# Substitutions in an antibody against a DUF559 protein

The surface this antibody Fv covers spans helices, strands and loops of a DUF559 domain-containing protein from Pseudomonadota, mixing charged side chains with hydrophobic patches. All structures and binding changes here are computed predictions, not measurements.

Target: MRREPTEAQAEIWSMVRGQRLGGLKFKRQEQLGDYIVDFVCFGSRLIVEADGSQHAESASDAVRDGWLQVQGFRVLRFWNNDILKNPEGVARVILDAAQPPLPNPSPTAGERQ

Starting design: VH: QVQLQESGPGLVKPSETLSLTCTVSGFSIRRSTWHWVRQAPGKGLEWLGVIDSKGRTLYNTPFTSRLTISVDTSKNQFSLKLSSVTAADTAVYYCARQIGSYLAHWGQGTLVTVSS VL: EIVLTQSPDFQSVTPKEKVTITCRASQSIGFSLHWYQQKPDQSPKLLIKHAFILHSGIPSRFSGSGSGTDFTLTINSLEAEDAATYYCQQTDLFPYTFGQGTKLEIK

In silico complex, binder last:
């Protein structure tokens, strides 16, 4: 795919590079299976993706996100406008997602079909 | 502006196949990810499945054997086929466009009734 | 799969009141929860994404909070046009799921 970052991708990279966000180590443009992801922190198994606005430059891929989630990754996909206009909110979401979730028992299945 | 419009028969007989089409205008279908969601009368929203820009699909577990989602890029449309329908499949069916991880644009919905 | 349980199922409200709706997830989903509004005979409309980020064009009387398993949608001064059913949706784990809905009606 293209190698030049969008403005939103550059903003996320500026936020996370050099472990400056919570000491988390992110890599960019990393291949996982058949997919190239925008940003990944392997230590937290967290993927962060920038996605277009109403005039989007790239397509989102919910199937890809589902596959990555089955592989044990948490996938965060942010609208580019939110990244540019609310970088502190985006950073807050990324930091929280890097924390291990507390395990819960599964709810009883079969309440609907 | 992106607009989505569902179309198809409003009445389907039990055991037959429900077939709906979502026509997308104002945006290329190849550049996004598209969902089907339904809502039985008086009930909540139920996610059915998704098709991505490359034509790959994921289906909600109860529907994996009956549901097919497909795309026709030449017509800027994507479609839903649900086989072997029963009265439980009576619902308003929505198509929706994903932005980020959420459904930012929705069609108006079309009611499909499954009845003899 | 992740089950989202909303509370209350129904609430009769007076204009200008502060209204609070909750959504509880069966396991931690971080901030991967989104809120939708559905007015009678209309399609759903995105209100809030990532638990607390207001979607473009949504009035500031709407806000969201919470993380992990407990989430809240707040309408700080209810308007008559806010009579609707509200749904939460999670996108942390496939398959994606919705809460059962909370219906608000005007007294």
């Amino acid at each position: 795919m293209r190698r030049e970052p969008t403005e939103a991708q550059a903003e996320i990279w500026s936020m996370v590079r050099g472990q400056r966000l919570g000491g988390l180590k992110f890599k960019r443009q990393e291949q996982l299976g058949d997919y190239i992801v925008d940003f990944v922190c392997f230590g937290s198994r967290l993927i962060v993706e920038a996605d277009g606005s109403q005039h989007a430059e790239s397509a989102s891929d919910a199937v890809r996100d589902g596959w990555l989630q089955v592989q044990g990754f948490r996938v965060l996909r942010f609208w580019n406008n939110d990244i540019l206009k609310n970088p502190e909110g985006v950073a807050r979401v990324i930091l929280d997602a890097a924390q291990p979730p507390l395990p819960n028992p599964s709810p009883t299945a079969g309440e609907r079909q | 502006q992106v607009q989505l419009q569902e179309s198809g028969p409003g009445l389907v007989k039990p055991s037959e196949t429900l077939s709906l089409t979502c026509t997308v205008s104002g945006f290329s279908i190849r550049r996004s990810t598209w969902h089907w969601v339904r809502q039985a009368p008086g009930k909540g929203l139920e996610w059915l499945g998704v098709i991505d820009s490359k034509g790959r699909t994921l289906y909600n577990t109860p529907f994996t054997s009956r549901l097919t989602i497909s795309v026709d890029t030449s017509k800027n449309q994507f479609s839903l086929k649900l086989s072997s329908v029963t009265a439980a499949d009576t619902a308003v069916y929505y198509c929706a466009r994903q932005i980020g991880s959420y459904l930012a644009h929705w069609g108006q919905g079309t009611l499909v009734t499954v009845s003899s | 799969e992740i089950v989202l349980t909303q509370s209350p199922d129904f609430q009769s409200v007076t204009p200008k009141e502060k209204v609070t709706i909750t959504c509880r997830a069966s396991q931690s989903i971080g901030f991967s929860l989104h809120w939708y509004q559905q007015k009678p005979d209309q399609s759903p409309k995105l209100l809030i994404k990532h638990a607390f980020i207001l979607h473009s064009g949504i009035p500031s009387r709407f806000s969201g909070s919470g993380s992990g398993t407990d989430f809240t949608l707040t309408i700080n001064s209810l308007e008559a046009e806010d009579a609707a059913t509200y749904y939460c949706q999670q996108t942390d784990l496939f398959p994606y799921t919705f809460g059962q809905g909370t219906k608000l009606e005007i007294k």

Numbering is sequential along each chain. Binder residues are marked VH or VL, and each mutant is built on and compared with the working design, the best so far.

## VH T33S

VH T33 in CDR-H1 hydrogen-bonds to the backbone of target S60. Would swapping in serine improve predicted binding?

Yes, and the substitution is kept. Serine bonds to the backbones of target S60 and A62, though VL H50 loses its bond to target R77. An unbranched side chain may fit this loop more easily.

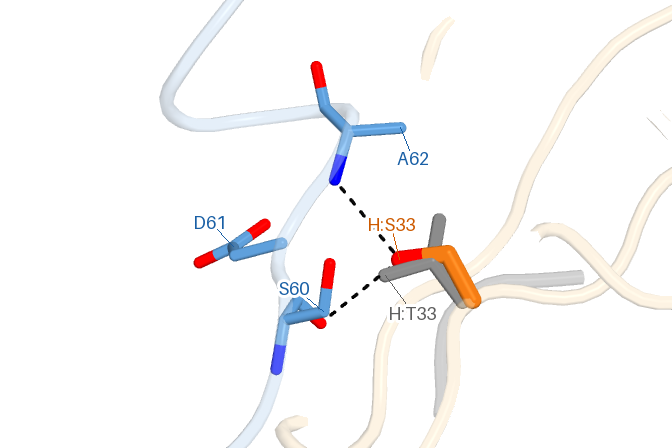
VH T33S, with the old side chain gray, the new one orange, and target S60, D61 and A62 blue. Here and below, any dashes link polar atoms that lie close in one sampled model; the description keeps to bonds found in a majority of the models.

## VL F31R

VL F31 in CDR-L1 rests against target R92, V93 and D96. Does arginine reduce predicted affinity?

No, it raises it and joins the working design. Arginine still touches target V93 and D96 and forms a salt bridge with the latter, which probably outweighs repulsion from target R92.

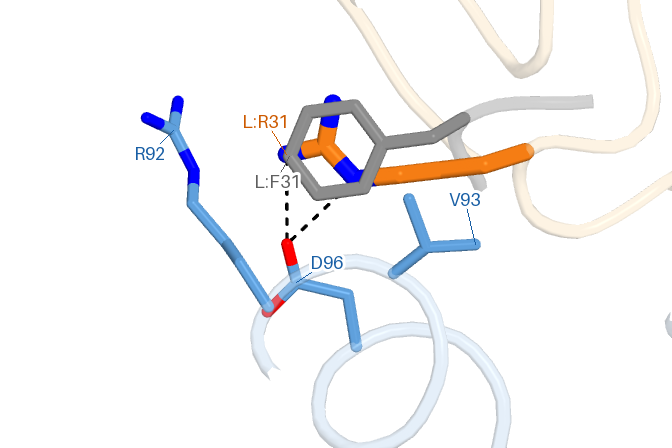
VL F31R beside target R92, V93 and D96.

## VH D52N

VH D52 in CDR-H2 touches target V63 and the similarly charged D61. If asparagine were the only difference, would binding remain the same?

Yes, roughly, in the prediction, so it is not adopted here. A hydrogen bond to target D61 replaces the repulsion, yet brings no evident gain.

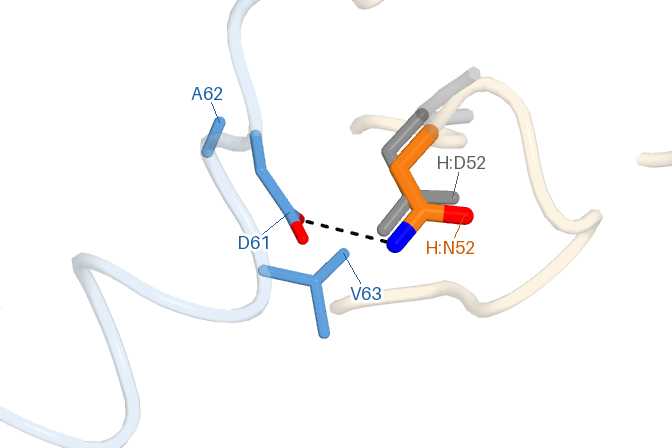
VH D52N beside target D61, A62 and V63.

## VH S33V

VH S33 hydrogen-bonds to the backbone of target A62. Is valine likely to make the binder stickier?

No, it is predicted to be less sticky, so serine stays. Valine leans on target S60 but has no hydroxyl to bond with the backbone, which likely explains the loss.

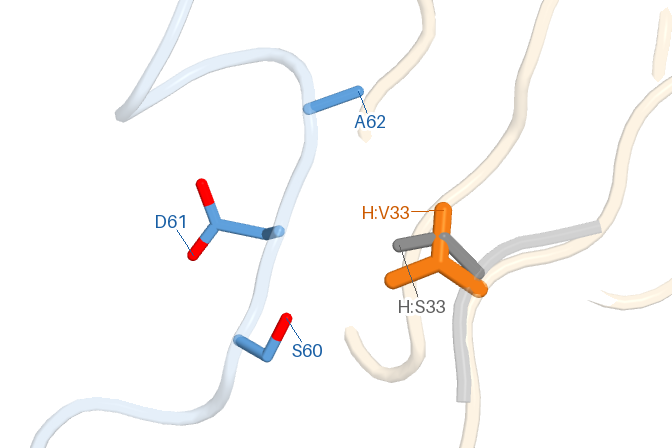
VH S33V beside target S60, D61 and A62.

## VH V50I

VH V50 in CDR-H2 sits against target A62. Suppose isoleucine took its place: would that be an upgrade?

No, the prediction is a wash, and valine stays. Isoleucine makes the same contact, suggesting the extra carbon is merely tolerated.

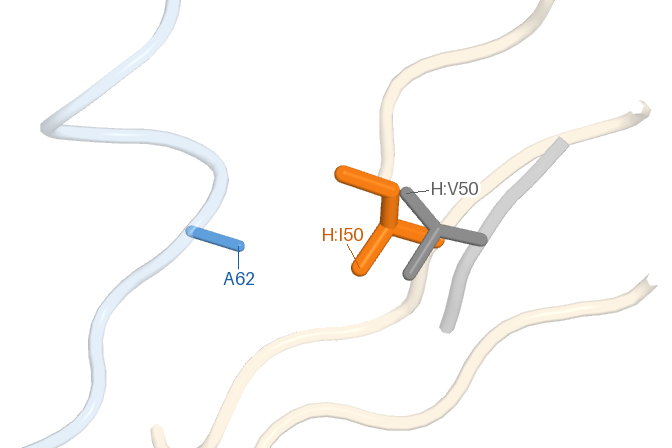
VH V50I beside target A62.

## VH G100M

VH G100 in CDR-H3 hydrogen-bonds through its backbone to target D51. Does methionine improve recognition?

No, predicted recognition worsens sharply, and glycine stays. The mutant cannot be placed reliably on the target, so its contacts are unknown. The loop may need glycine's small size or backbone freedom.

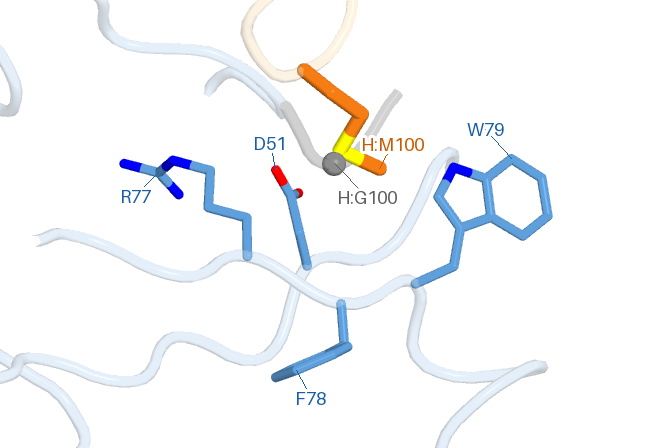
VH G100M with target D51, R77, F78 and W79.

## VL I53H

VL I53 in CDR-L2 grazes target D82, N86, G89, V90 and V93. Would histidine improve the working design?

No, it is a large predicted setback and is dropped. Histidine hydrogen-bonds to target N86 and meets target G89, while elsewhere new bonds form and VL L93 leaves target Q69. These contacts do not explain so large a loss.

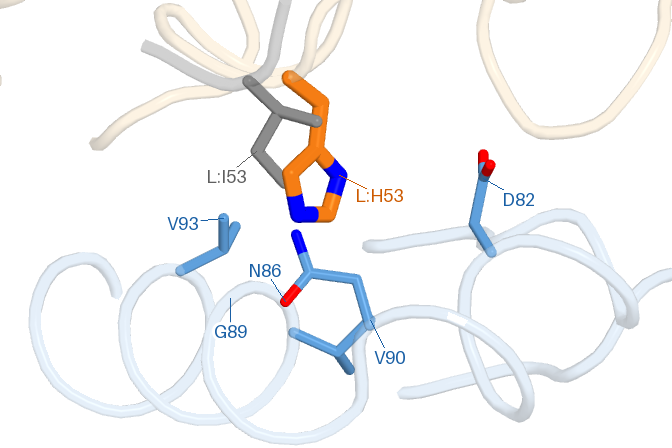
VL I53H among target D82, N86, G89, V90 and V93.

## VH I99L

VH I99 in CDR-H3 lies against target W79. Does leucine reduce affinity?

No, predicted affinity holds about level, and isoleucine stays. Leucine touches the same tryptophan, which apparently accepts either hydrophobic shape.

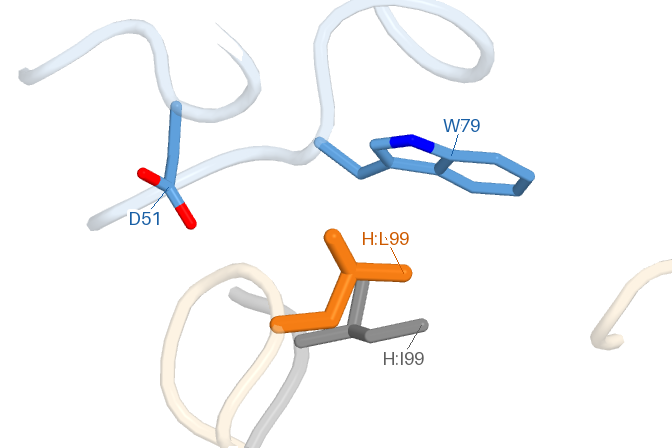
VH I99L beside target D51 and W79.

## VH L58Q and VH Q98E

VH L58 in CDR-H2 contacts target V63, while VH Q98 in CDR-H3 brushes target A62, D65 and R77. With glutamine and glutamate in their respective places, would binding remain the same?

No, predicted binding falls steeply, and both are discarded. VH Q58 only skims target V63, VH E98 skims target D51 and R77, and hydrogen bonds from VH S33 and VL T91 disappear. Lost hydrophobic contact or the added charge could be responsible, but the two cannot be separated.

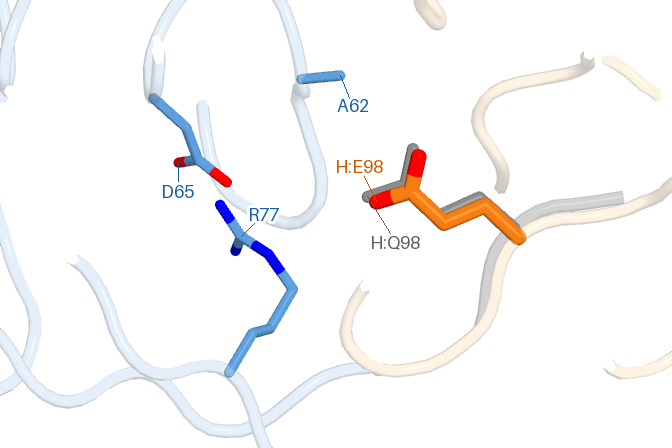
VH Q98E beside target A62, D65 and R77.

## VH G100W and VL I29Q

The backbone of VH G100 bonds to target D51, and VL I29 in CDR-L1 just reaches target R74. Are tryptophan and glutamine, respectively, likely to make the binder stickier?

No, it is predicted to be far less sticky, and neither is kept. No trustworthy arrangement of the complex emerges. The methionine mutant casts suspicion on losing glycine, though VL I29Q may contribute.

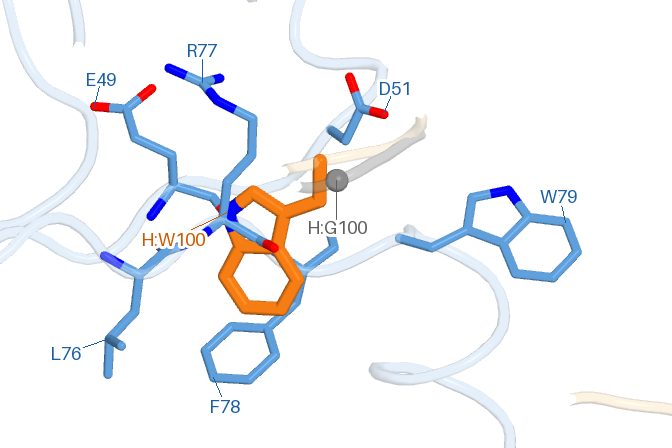
VH G100W, laid onto the earlier design's pose, with target D51, R77, F78 and W79.

## VH S53P

VH S53 in CDR-H2 hydrogen-bonds to target D61. Suppose proline replaced it: would that be an upgrade?

No, modelled binding is much the same, so serine stays. Proline gives up the bond and only brushes target A59 and S60, suggesting the bond is dispensable.

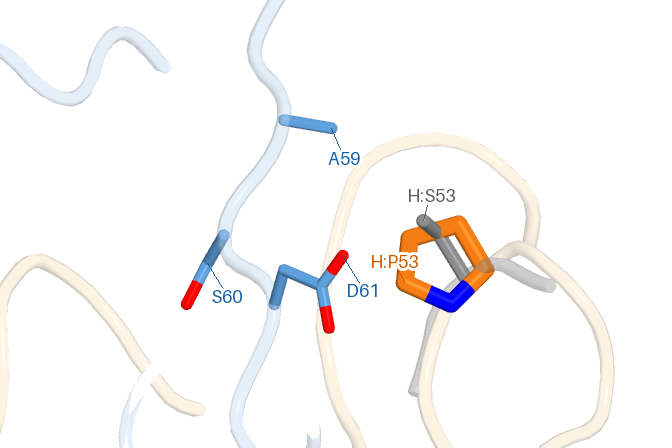
VH S53P beside target A59, S60 and D61.

## VL G30T and VL L93I

VL G30 in CDR-L1 grazes target R74, and VL L93 in CDR-L3 rests on target Q69. Do threonine and isoleucine, respectively, improve recognition?

No, predicted recognition is essentially unaffected, and neither is kept. Threonine settles against target R74 and A97, but isoleucine hardly reaches target Q69, and VL T91 loses its bond there. Gains and losses may cancel.

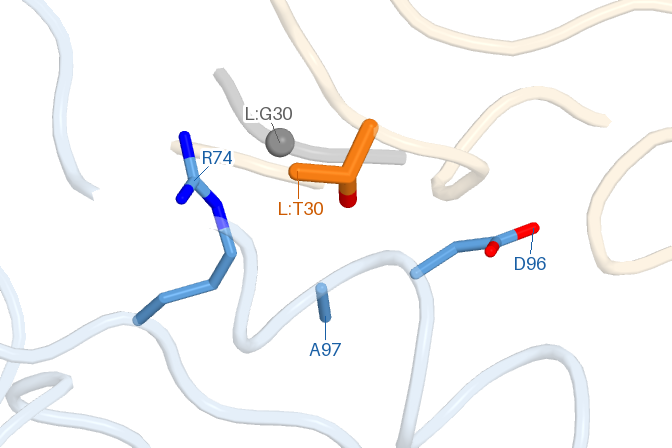
VL G30T beside target R74, D96 and A97.

## VH D52N and VL G30S

VH D52 still touches target D61 and V63, and VL G30 grazes target R74. Would asparagine at the first and serine at the second improve the working design?

Yes, predicted binding improves, and both are kept. Asparagine hydrogen-bonds to target D61, and serine fits against target R74 and A97. Since VH D52N alone is neutral, the gain probably needs the serine, whether by itself or in combination.

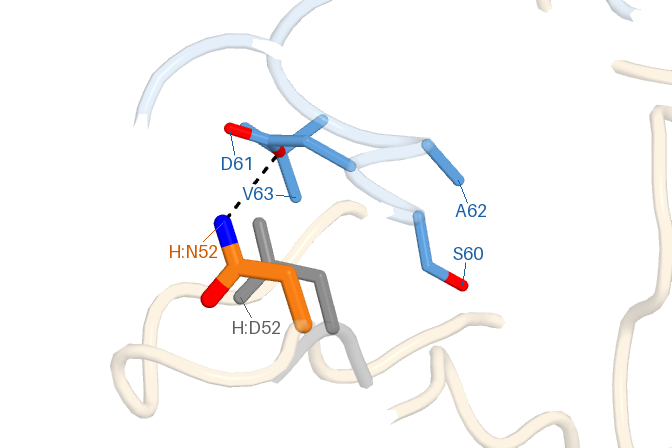
VH D52N beside target S60, D61, A62 and V63.

## VL D92G

VL D92 in CDR-L3 forms a salt bridge with target R74 and a backbone hydrogen bond to target Q69. Does glycine reduce predicted affinity?

Yes, so aspartate stays. The backbone bond survives, but the salt bridge goes and VL L93 slips off target Q69. Losing the charge pair is a likely cause.

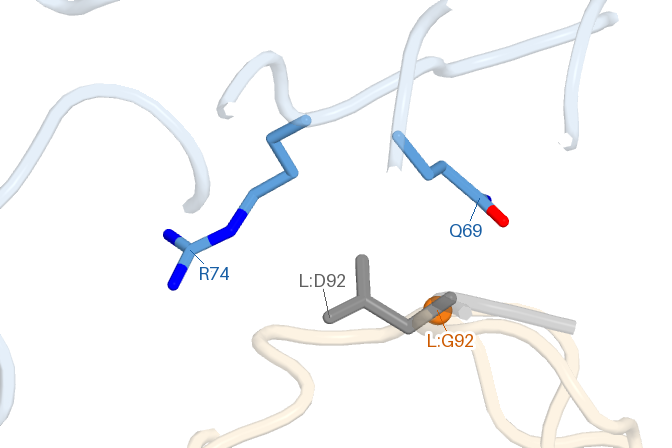
VL D92G beside target Q69 and R74.

## VL S28L

VL S28 in CDR-L1 makes only glancing contact with target R74. If leucine were the only difference, would binding remain the same?

Yes, predicted binding is about equal, and serine stays. Leucine reaches target P101, a contact perhaps too peripheral to matter.

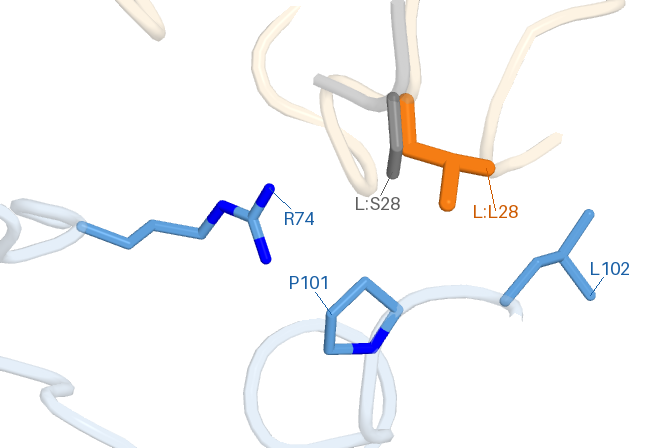
VL S28L beside target R74, P101 and L102.

## VH T33S and D52N with VL G30S and F31R

These four substitutions give the best design, predicted to bind far better than the start, with a confidently modelled interface.

Final design: VH: QVQLQESGPGLVKPSETLSLTCTVSGFSIRRSSWHWVRQAPGKGLEWLGVINSKGRTLYNTPFTSRLTISVDTSKNQFSLKLSSVTAADTAVYYCARQIGSYLAHWGQGTLVTVSS VL: EIVLTQSPDFQSVTPKEKVTITCRASQSISRSLHWYQQKPDQSPKLLIKHAFILHSGIPSRFSGSGSGTDFTLTINSLEAEDAATYYCQQTDLFPYTFGQGTKLEIK

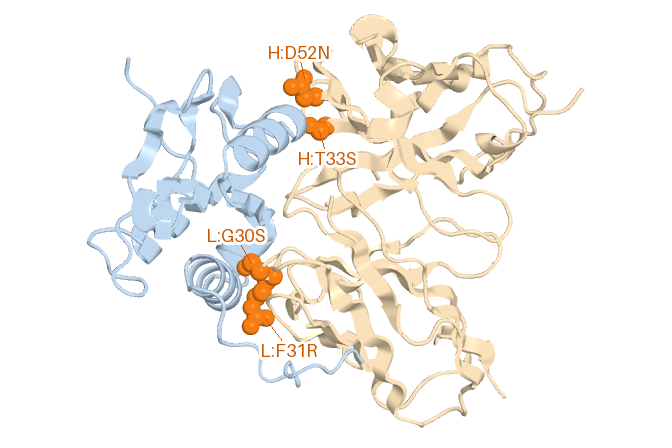
The final complex, with the target pale blue, the binder pale orange and the changed side chains as orange spheres.

What does this target want from a binder?

Along target S60 to V63, the predictions favor a small hydroxyl at VH 33, flanked by hydrophobic VH V50 and L58. Asparagine suits VH 52, though a gain appears only alongside VL S30. Against the target's strands, they favor glycine at VH 100 and an aliphatic residue at VH 99 for target W79.

In VL, they favor complementary charges: VL R31 for target D96 and VL D92 for target R74. VL K49 also pairs with target D82, and aromatic VL H50, F52 and H55 cover target F78, V93 and W79, though these positions are untested.

The predictions argue against bulk at VH 100, valine at VH 33, histidine at VL 53, glycine at VL 92, and VH L58Q combined with Q98E. A new hydrogen bond alone does not guarantee a predicted gain.